A tyrosine, flanked by leucine and valine side chains, marked the face of coenzyme PQQ synthesis protein D (PqqD) against which a 118-residue nanobody was modelled. All structures and outcomes were computed rather than measured, with the effect of each swap inferred from the predicted interface.

Target sequence: MSLTTTISTNTTVVATPEQVSSDLAGESVILNLKTGMYFGLNEVGASIWNLLQQPRSVKDICDQILDQYEVESDQCEQDVLRLLNELVESDLIEIKDVATA

Starting nanobody: QVQLVESGGGLVQAGGSLRLSCVVSGSISRVLITGWYRQAPGKQRELVAAINAAGEAYYVDSVKGRFTISKDNAKKTVYLQMNSLKPEDTADYFCNLLRYSGYLEQVWGQGTQVTVSS

In silico complex, binder last:
Amino acid sequence: MSLTTTISTNTTVVATPEQVSSDLAGESVILNLKTGMYFGLNEVGASIWNLLQQPRSVKDICDQILDQYEVESDQCEQDVLRLLNELVESDLIEIKDVATA
Amino acid sequence: QVQLVESGGGLVQAGGSLRLSCVVSGSISRVLITGWYRQAPGKQRELVAAINAAGEAYYVDSVKGRFTISKDNAKKTVYLQMNSLKPEDTADYFCNLLRYSGYLEQVWGQGTQVTVSS
């Protein structure tokens, strides 16, 4: 059914096209158009989700979050990976092979 | 506290049109996404169309080009214009409102029946 994949810092991910999101007061909600289910994001999660509108490596996501928030590098990586795994489990992001344009 | 009242359903011949309305009554705060779902007998409820707070609309493939979701914020009303109706569109249609006030909450209407005869 769905692809279960281990996500590492070198993995590239991107939001699926089959979703609609809405922002309010720095937080976000995502509607999965295939399942009809919602996924809520706090402020940091919303920032990550905005980056995922284009293909991003986990490392790039972490670097950008570290620029915006005062958090330790290892903690940032752990939090980003945890969120990305949740998003994969909800079919909201996909693993993408990087293709040269 | 928040209630959704659908109207506009009914019996229509294939190829015809209907416009569904969903009026939101009661307190409205932090509405994020409003949508229309449908449920045919023996089937799971499925999303048909959704519109977010910014007014961006989305449709499932089976209704693209035939259905239009829109909203009138002043009237607290969400519409579904259904054109070129097919017998396969026969279902109960439900309005859904998603809001966030520290907790993600869905509110459902009681539904309005659409029957498309051939």
């Amino acid at each position: 059914m769905s692809l279960t994949t281990t996500i590492s810092t070198n993995t590239t991910v991107v939001a699926t096209p089959e979703q609609v999101s809405s922002d309010l007061a720095g937080e976000s909600v995502i509607l999965n158009l295939k399942t009809g289910m919602y996924f809520g994001l706090n402020e940091v999660g919303a920032s990550i989700w905005n980056l995922l509108q284009q293909p991003r490596s986990v490392k790039d996501i972490c670097d950008q979050i570290l620029d915006q928030y005062e958090v330790e590098s290892d903690q940032c990586e752990q939090d980003v990976l945890r969120l990305l795994n949740e998003l994969v489990e909800s079919d909201l992001i996909e693993i993408k092979d990087v293709a040269t344009a | 506290q928040v209630q959704l009242v659908e109207s506009g359903g009914g019996l229509v011949q294939a190829g015809g049109s209907l416009r569904l309305s969903c009026v939101v009554s009661g307190s409205i705060s932090r509405v994020l996404i409003t949508g229309w779902y449908r449920q045919a007998p023996g089937k799971q409820r499925e999303l048909v169309a959704a519109i977010n707070a910014a007014g961006e609309a989305y449709y499932v493939d089976s209704v693209k080009g035939r259905f239009t979701i829109s909203k009138d914020n002043a009237k607290k009303t969400v519409y579904l214009q259904m054109n070129s109706l097919k017998p396969e569109d026969t279902a109960d249609y439900f309005c859904n409102l998603l809001r966030y006030s520290g907790y993600l909450e869905q509110v459902w209407g009681q539904g309005t029946q659409v029957t498309v005869s051939s």

Residues were numbered sequentially along each chain, not by an antibody scheme. That tyrosine, target Y38, initially met binder I33 in CDR1 and N96, L98 and Q106 in CDR3. Nearby, binder L32 lay against target L24 and V29, while CDR2 reached target V20 and S21. Each candidate was built on, and compared with, the best design so far, termed the reference. All swaps were in the binder.

## Candidate 1: L32F/I33F

The predicted verdict on L32F/I33F was strongly stabilizing for binding. F32 kept the backbone hydrogen bond to target S22 and added side-on contact with S22 and S28. Where I33 had touched target S22, L31 and Y38, F33 also reached V20, S21 and V29, and binder R30 gained a salt bridge to target E27. The rings probably covered the strands more fully, although their contributions could not be separated here. Both swaps were carried forward.

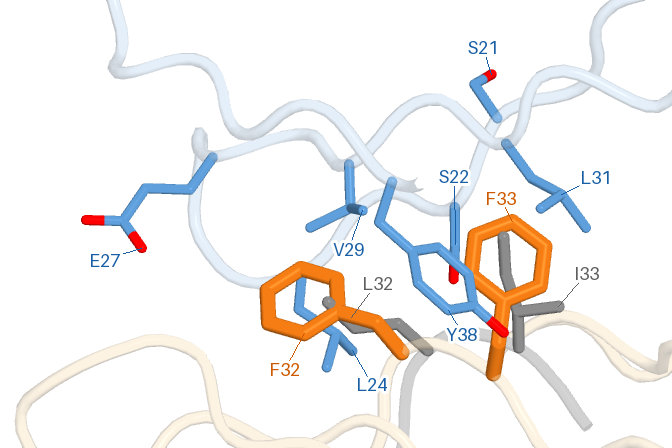
L32F/I33F, with old side chains in gray, new ones in orange, and target residues including S22, L24, V29 and Y38 in blue. These views use one predicted model apiece and draw its polar contacts as dashes; the text counts only contacts that most of the models share.

## Candidate 2: A53V

With A53V, predicted binding moved upward. This CDR2 residue kept its backbone hydrogen bond to target S22 but lost touch with L24. Meanwhile, binder F32 gained target D23, and binder Y100 gained target E27 and V29, suggesting an indirect benefit from resettled loops. This candidate became the reference.

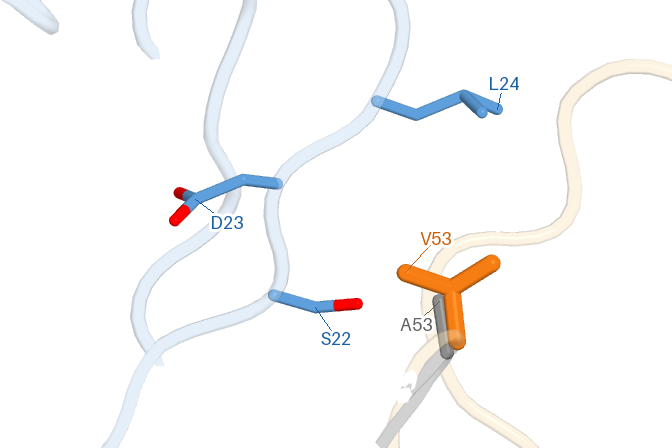
A53V beside target S22, D23 and L24.

## Candidate 3: Y100I

The bottom line on Y100I was poorer predicted binding. The CDR3 tyrosine had stretched to target G40 and L41 and hydrogen-bonded to the backbone of N42. Isoleucine retained only target E27 and V29, presumably because it was shorter and lacked a polar tip. The reference stood.

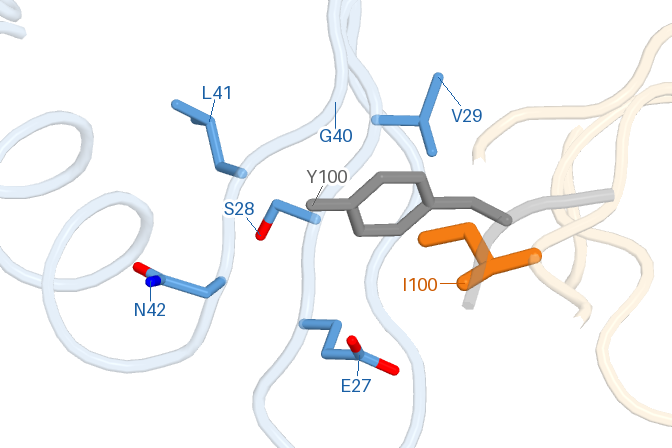
Y100I with target E27, V29, G40, L41 and N42.

## Candidate 4: F32Y/F33K

Taken as a pair, F32Y/F33K appeared to disfavor predicted binding severely. The nanobody could no longer be placed reliably, so no new contacts could be read. Burying a charge against target V29, L31 and Y38 was a plausible cause, but the pair did not isolate it. Neither swap was kept.

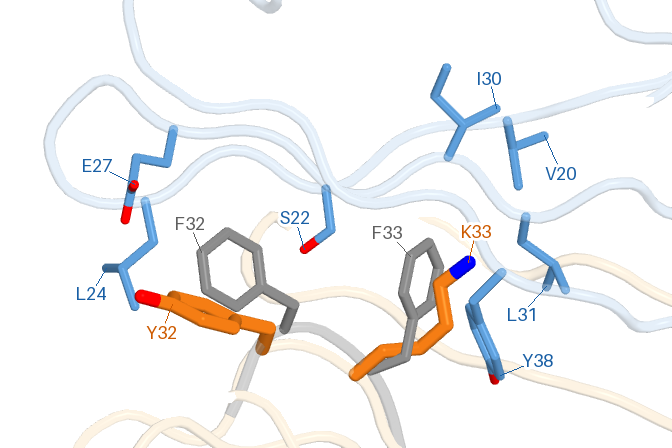
F32Y/F33K laid onto the earlier design's pose, near target S22, L24, L31 and Y38.

## Candidate 5: F32L/Y58K

According to the prediction, F32L/Y58K compromised binding. Leucine gave up the ring's contacts with target E27 and S28, whereas K58 in CDR2 kept target V20 and added target L33. Either reduced coverage or a charge beside these nonpolar residues might have been responsible, and both swaps were dropped.

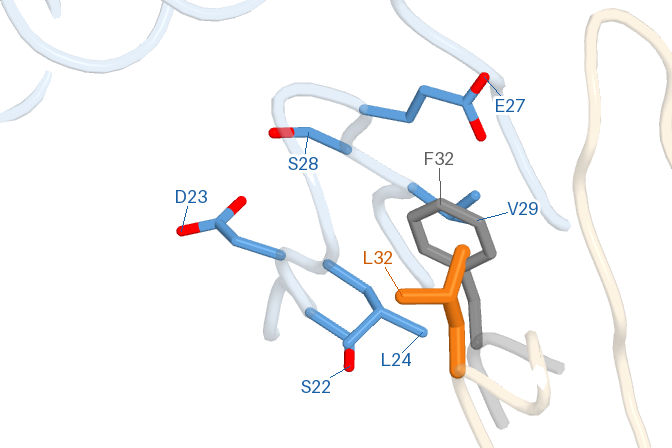
F32L against target S22, D23, L24, E27, S28 and V29.

## Candidate 6: F33T

The F33T variant was predicted to be strongly destabilizing for binding. No dependable bound arrangement emerged. Small, polar threonine probably could not replace a ring that had spanned the target from V20 to Y38, and F33 was retained.

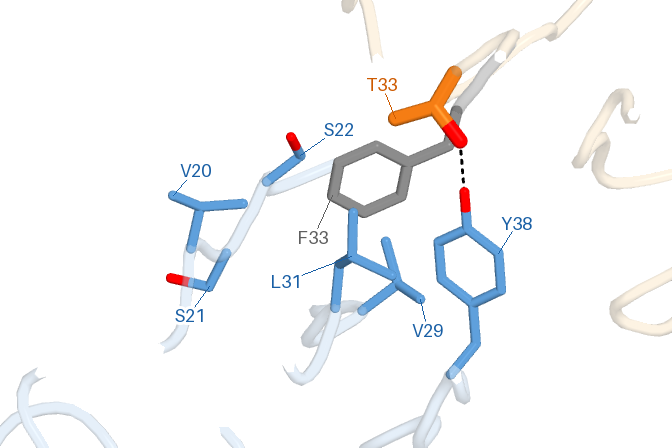
F33T among target V20, S21, S22, V29, L31 and Y38.

## Candidate 7: F33Y/Y58E

For F33Y/Y58E, the direction of modelled binding was steeply downward. Y33 hydrogen-bonded to the backbone of target S21 but lost V20 and V29, while binder N52 and V53 lost their hydrogen bonds to target S21 and S22. The hydroxyl may have disturbed CDR2's seating, although E58 also put a charge against target V20. The pair was discarded.

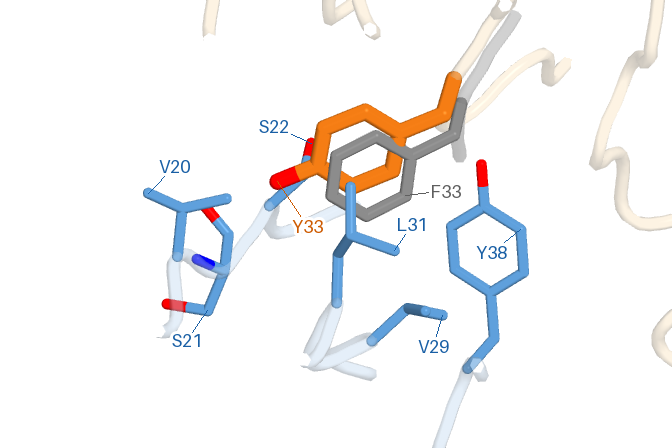
F33Y near target V20, S21, S22, V29 and Y38.

## Candidate 8: L98A/L104M

The net result of L98A/L104M was improved predicted binding. In CDR3, A98 released target V29 but still touched Y38, while M104 kept target V29, Y38 and F39 and added G40. Binder Y100 also gained contact with target N42. The smaller residue may have given flexible methionine room to settle along the strand. Both swaps entered the reference, with neither credited alone.

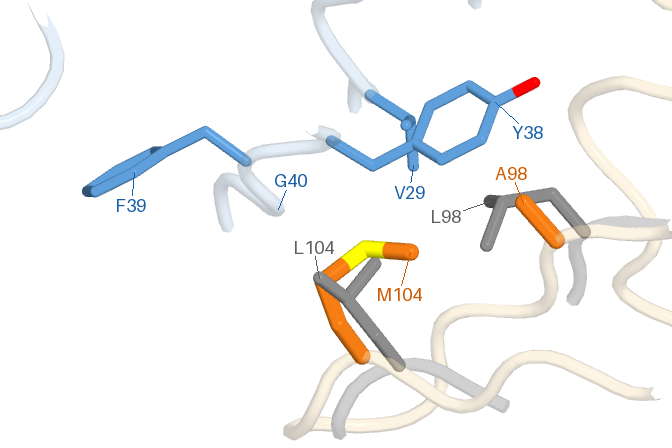
L98A/L104M alongside target V29, Y38, F39 and G40.

## Candidate 9: F33W/Y100W

Taken together, F33W/Y100W appeared neutral for predicted binding. W33 preserved the phenylalanine's contacts and added a hydrogen bond to the backbone of target V29. However, W100 lost target N42, and binder M104 lost target F39. A gain may have offset a loss, or both swaps may have been tolerated. The reference was unchanged.

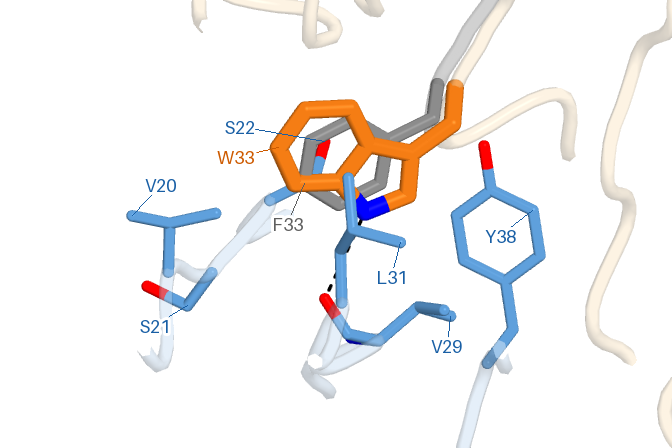
F33W amid target V20, S22, V29, L31 and Y38.

## Candidate 10: F32M/F33L

As modelled, F32M/F33L appeared to compromise binding greatly. Methionine kept most of the ring's contacts but missed target E27, and the new leucine lost target V20, S21 and L31. Binder Y100 also left target V29. Thinner coverage seemed to outweigh a hydrogen bond gained between binder N96 and target Y38, and the pair was set aside.

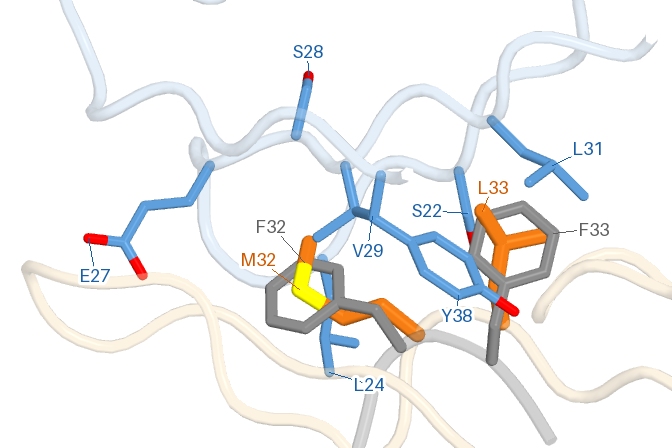
F32M/F33L with target S22, L24, E27, V29, L31 and Y38.

## Candidate 11: F33L

For F33L alone, the computed verdict was strongly destabilizing for binding. Leucine again failed to reach target V20, S21 and L31, and new hydrogen bonds from binder Y37 and N96 to target Y38 did not compensate. This swap could therefore have accounted for the preceding decline, and it was rejected.

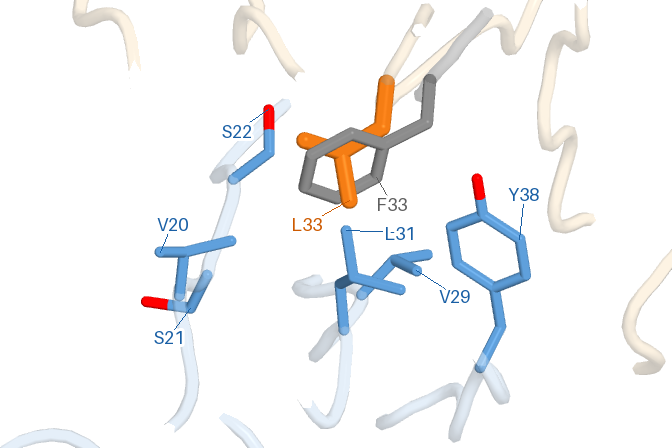
F33L facing target V20, S21, S22, V29, L31 and Y38.

## Candidate 12: F33I

The reversion F33I sent predicted binding downward. Isoleucine lost target V20 and S21 but, unlike leucine, still touched L31, which may explain its less severe penalty. Binder Y37 and N96 again hydrogen-bonded to target Y38. Phenylalanine remained in the reference.

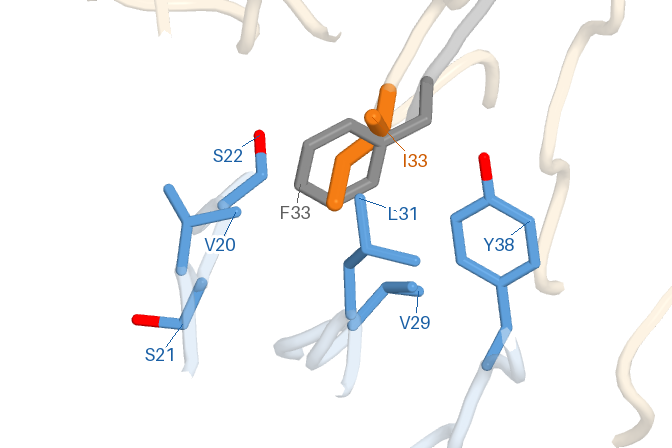
F33I beside target V20, S21, V29, L31 and Y38.

## Candidate 13: Y58H/A98Y

Overall, Y58H/A98Y gave much poorer predicted binding. H58 still touched target V20 and Y98 added target V29, but binder Y100 lost target E27 and V29, and binder F32 lost target D23. A bulky residue at 98 may have crowded CDR3, although histidine's share was unresolved. Neither swap was retained.

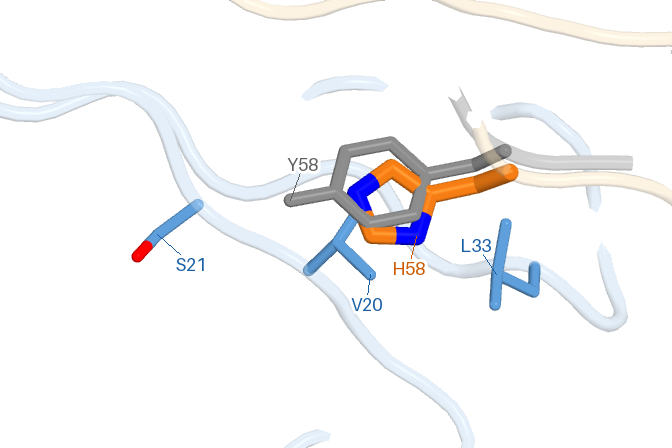
Y58H near target V20, S21 and L33.

## Candidate 14: R30K/F33S

In combination, R30K/F33S appeared to disfavor modelled binding heavily. K30 lost the salt bridge to target E27 and found no lasting partner. Serine exchanged the ring's broad contacts for a hydrogen bond to target Y38, and binder F32 lost its backbone bond to target S22. CDR1 seemed to have slipped, and the reference stood.

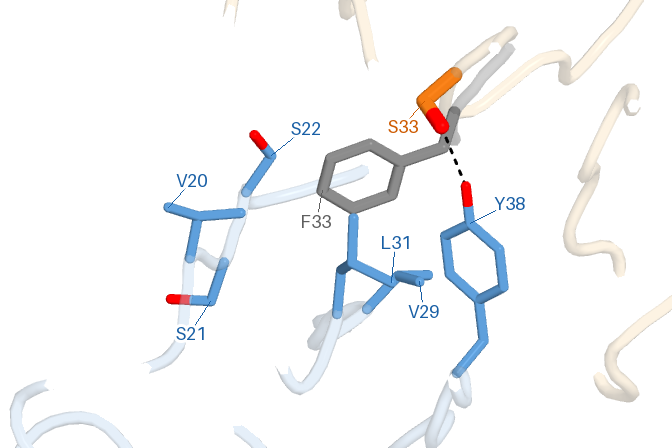
F33S with target V20, S22, V29, L31 and Y38.

## Candidate 15: A50P

In the prediction, A50P appeared neutral for binding. The CDR2 alanine had only grazed target L31 and Y38, whereas proline rested against L31. This modest contact apparently brought no net advantage, and alanine was kept.

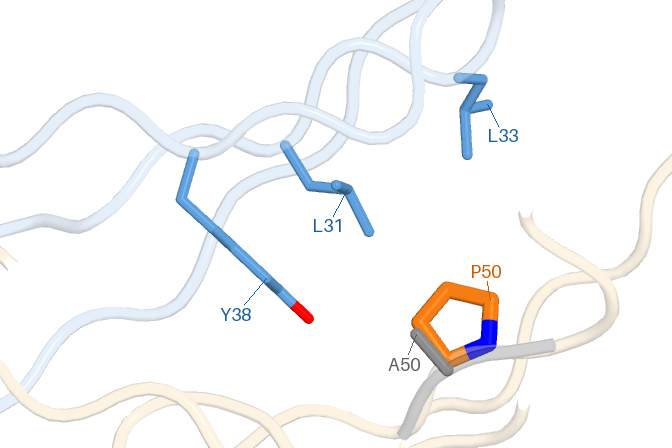
A50P next to target L31, L33 and Y38.

## Candidate 16: F32Y

The computed verdict on F32Y was neutral for binding. Tyrosine kept the backbone bond to target S22 and added a hydrogen bond to the backbone of L24, but lost E27. Its tolerance here pointed to lysine as the likelier cause of the decline with F32Y/F33K. The swap was not adopted.

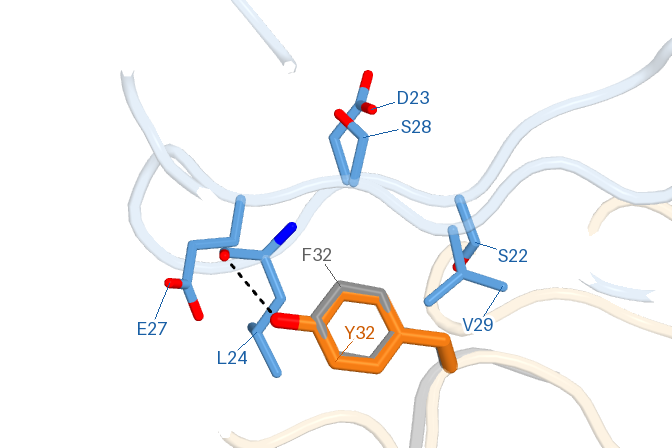
F32Y against target S22, D23, L24, E27, S28 and V29.

## The resulting design and the target's preferences

Candidate 8 was the best overall, carrying L32F/I33F/A53V/L98A/L104M. Its interface was modelled with confidence, and its predicted binding was far better than that of the starting nanobody.

Final sequence: QVQLVESGGGLVQAGGSLRLSCVVSGSISRVFFTGWYRQAPGKQRELVAAINVAGEAYYVDSVKGRFTISKDNAKKTVYLQMNSLKPEDTADYFCNLARYSGYMEQVWGQGTQVTVSS

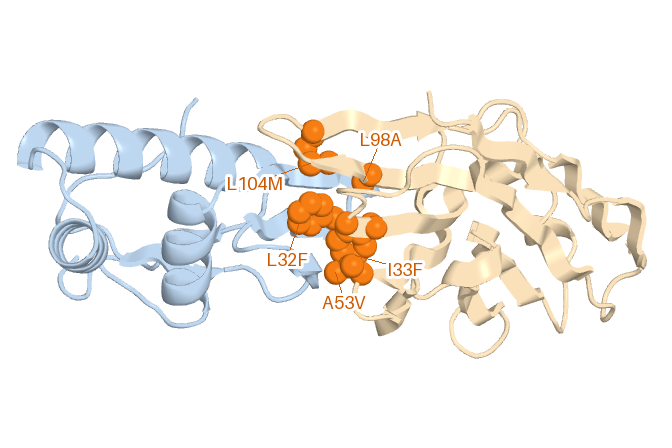
The whole final complex, with the target in pale blue, the binder in pale orange and side chains differing from the start as orange spheres.

Above all, the predictions favored a large, nonpolar aromatic residue at binder position 33, covering target V20, S21, S22, V29, L31 and Y38. Phenylalanine served, and tryptophan was tolerated in a paired swap. Leucine, isoleucine and threonine were each unfavorable, as were the pairs containing lysine, serine or tyrosine. Position 32 accepted phenylalanine or tyrosine against target L24 and V29.

In CDR3, the predictions favored tyrosine over isoleucine at 100, where it reached target N42, and small A98 paired with flexible M104 beside target Y38. The favored interface also retained the salt bridge from binder R30 to target E27 and the hydrogen bonds from binder F32, N52 and V53 to target S21 and S22. Charge at 58 and an aromatic ring at 98 warranted caution, although both were tested only in pairs. The clearest change to avoid was shrinking the side chain at 33, even when new hydrogen bonds formed in return.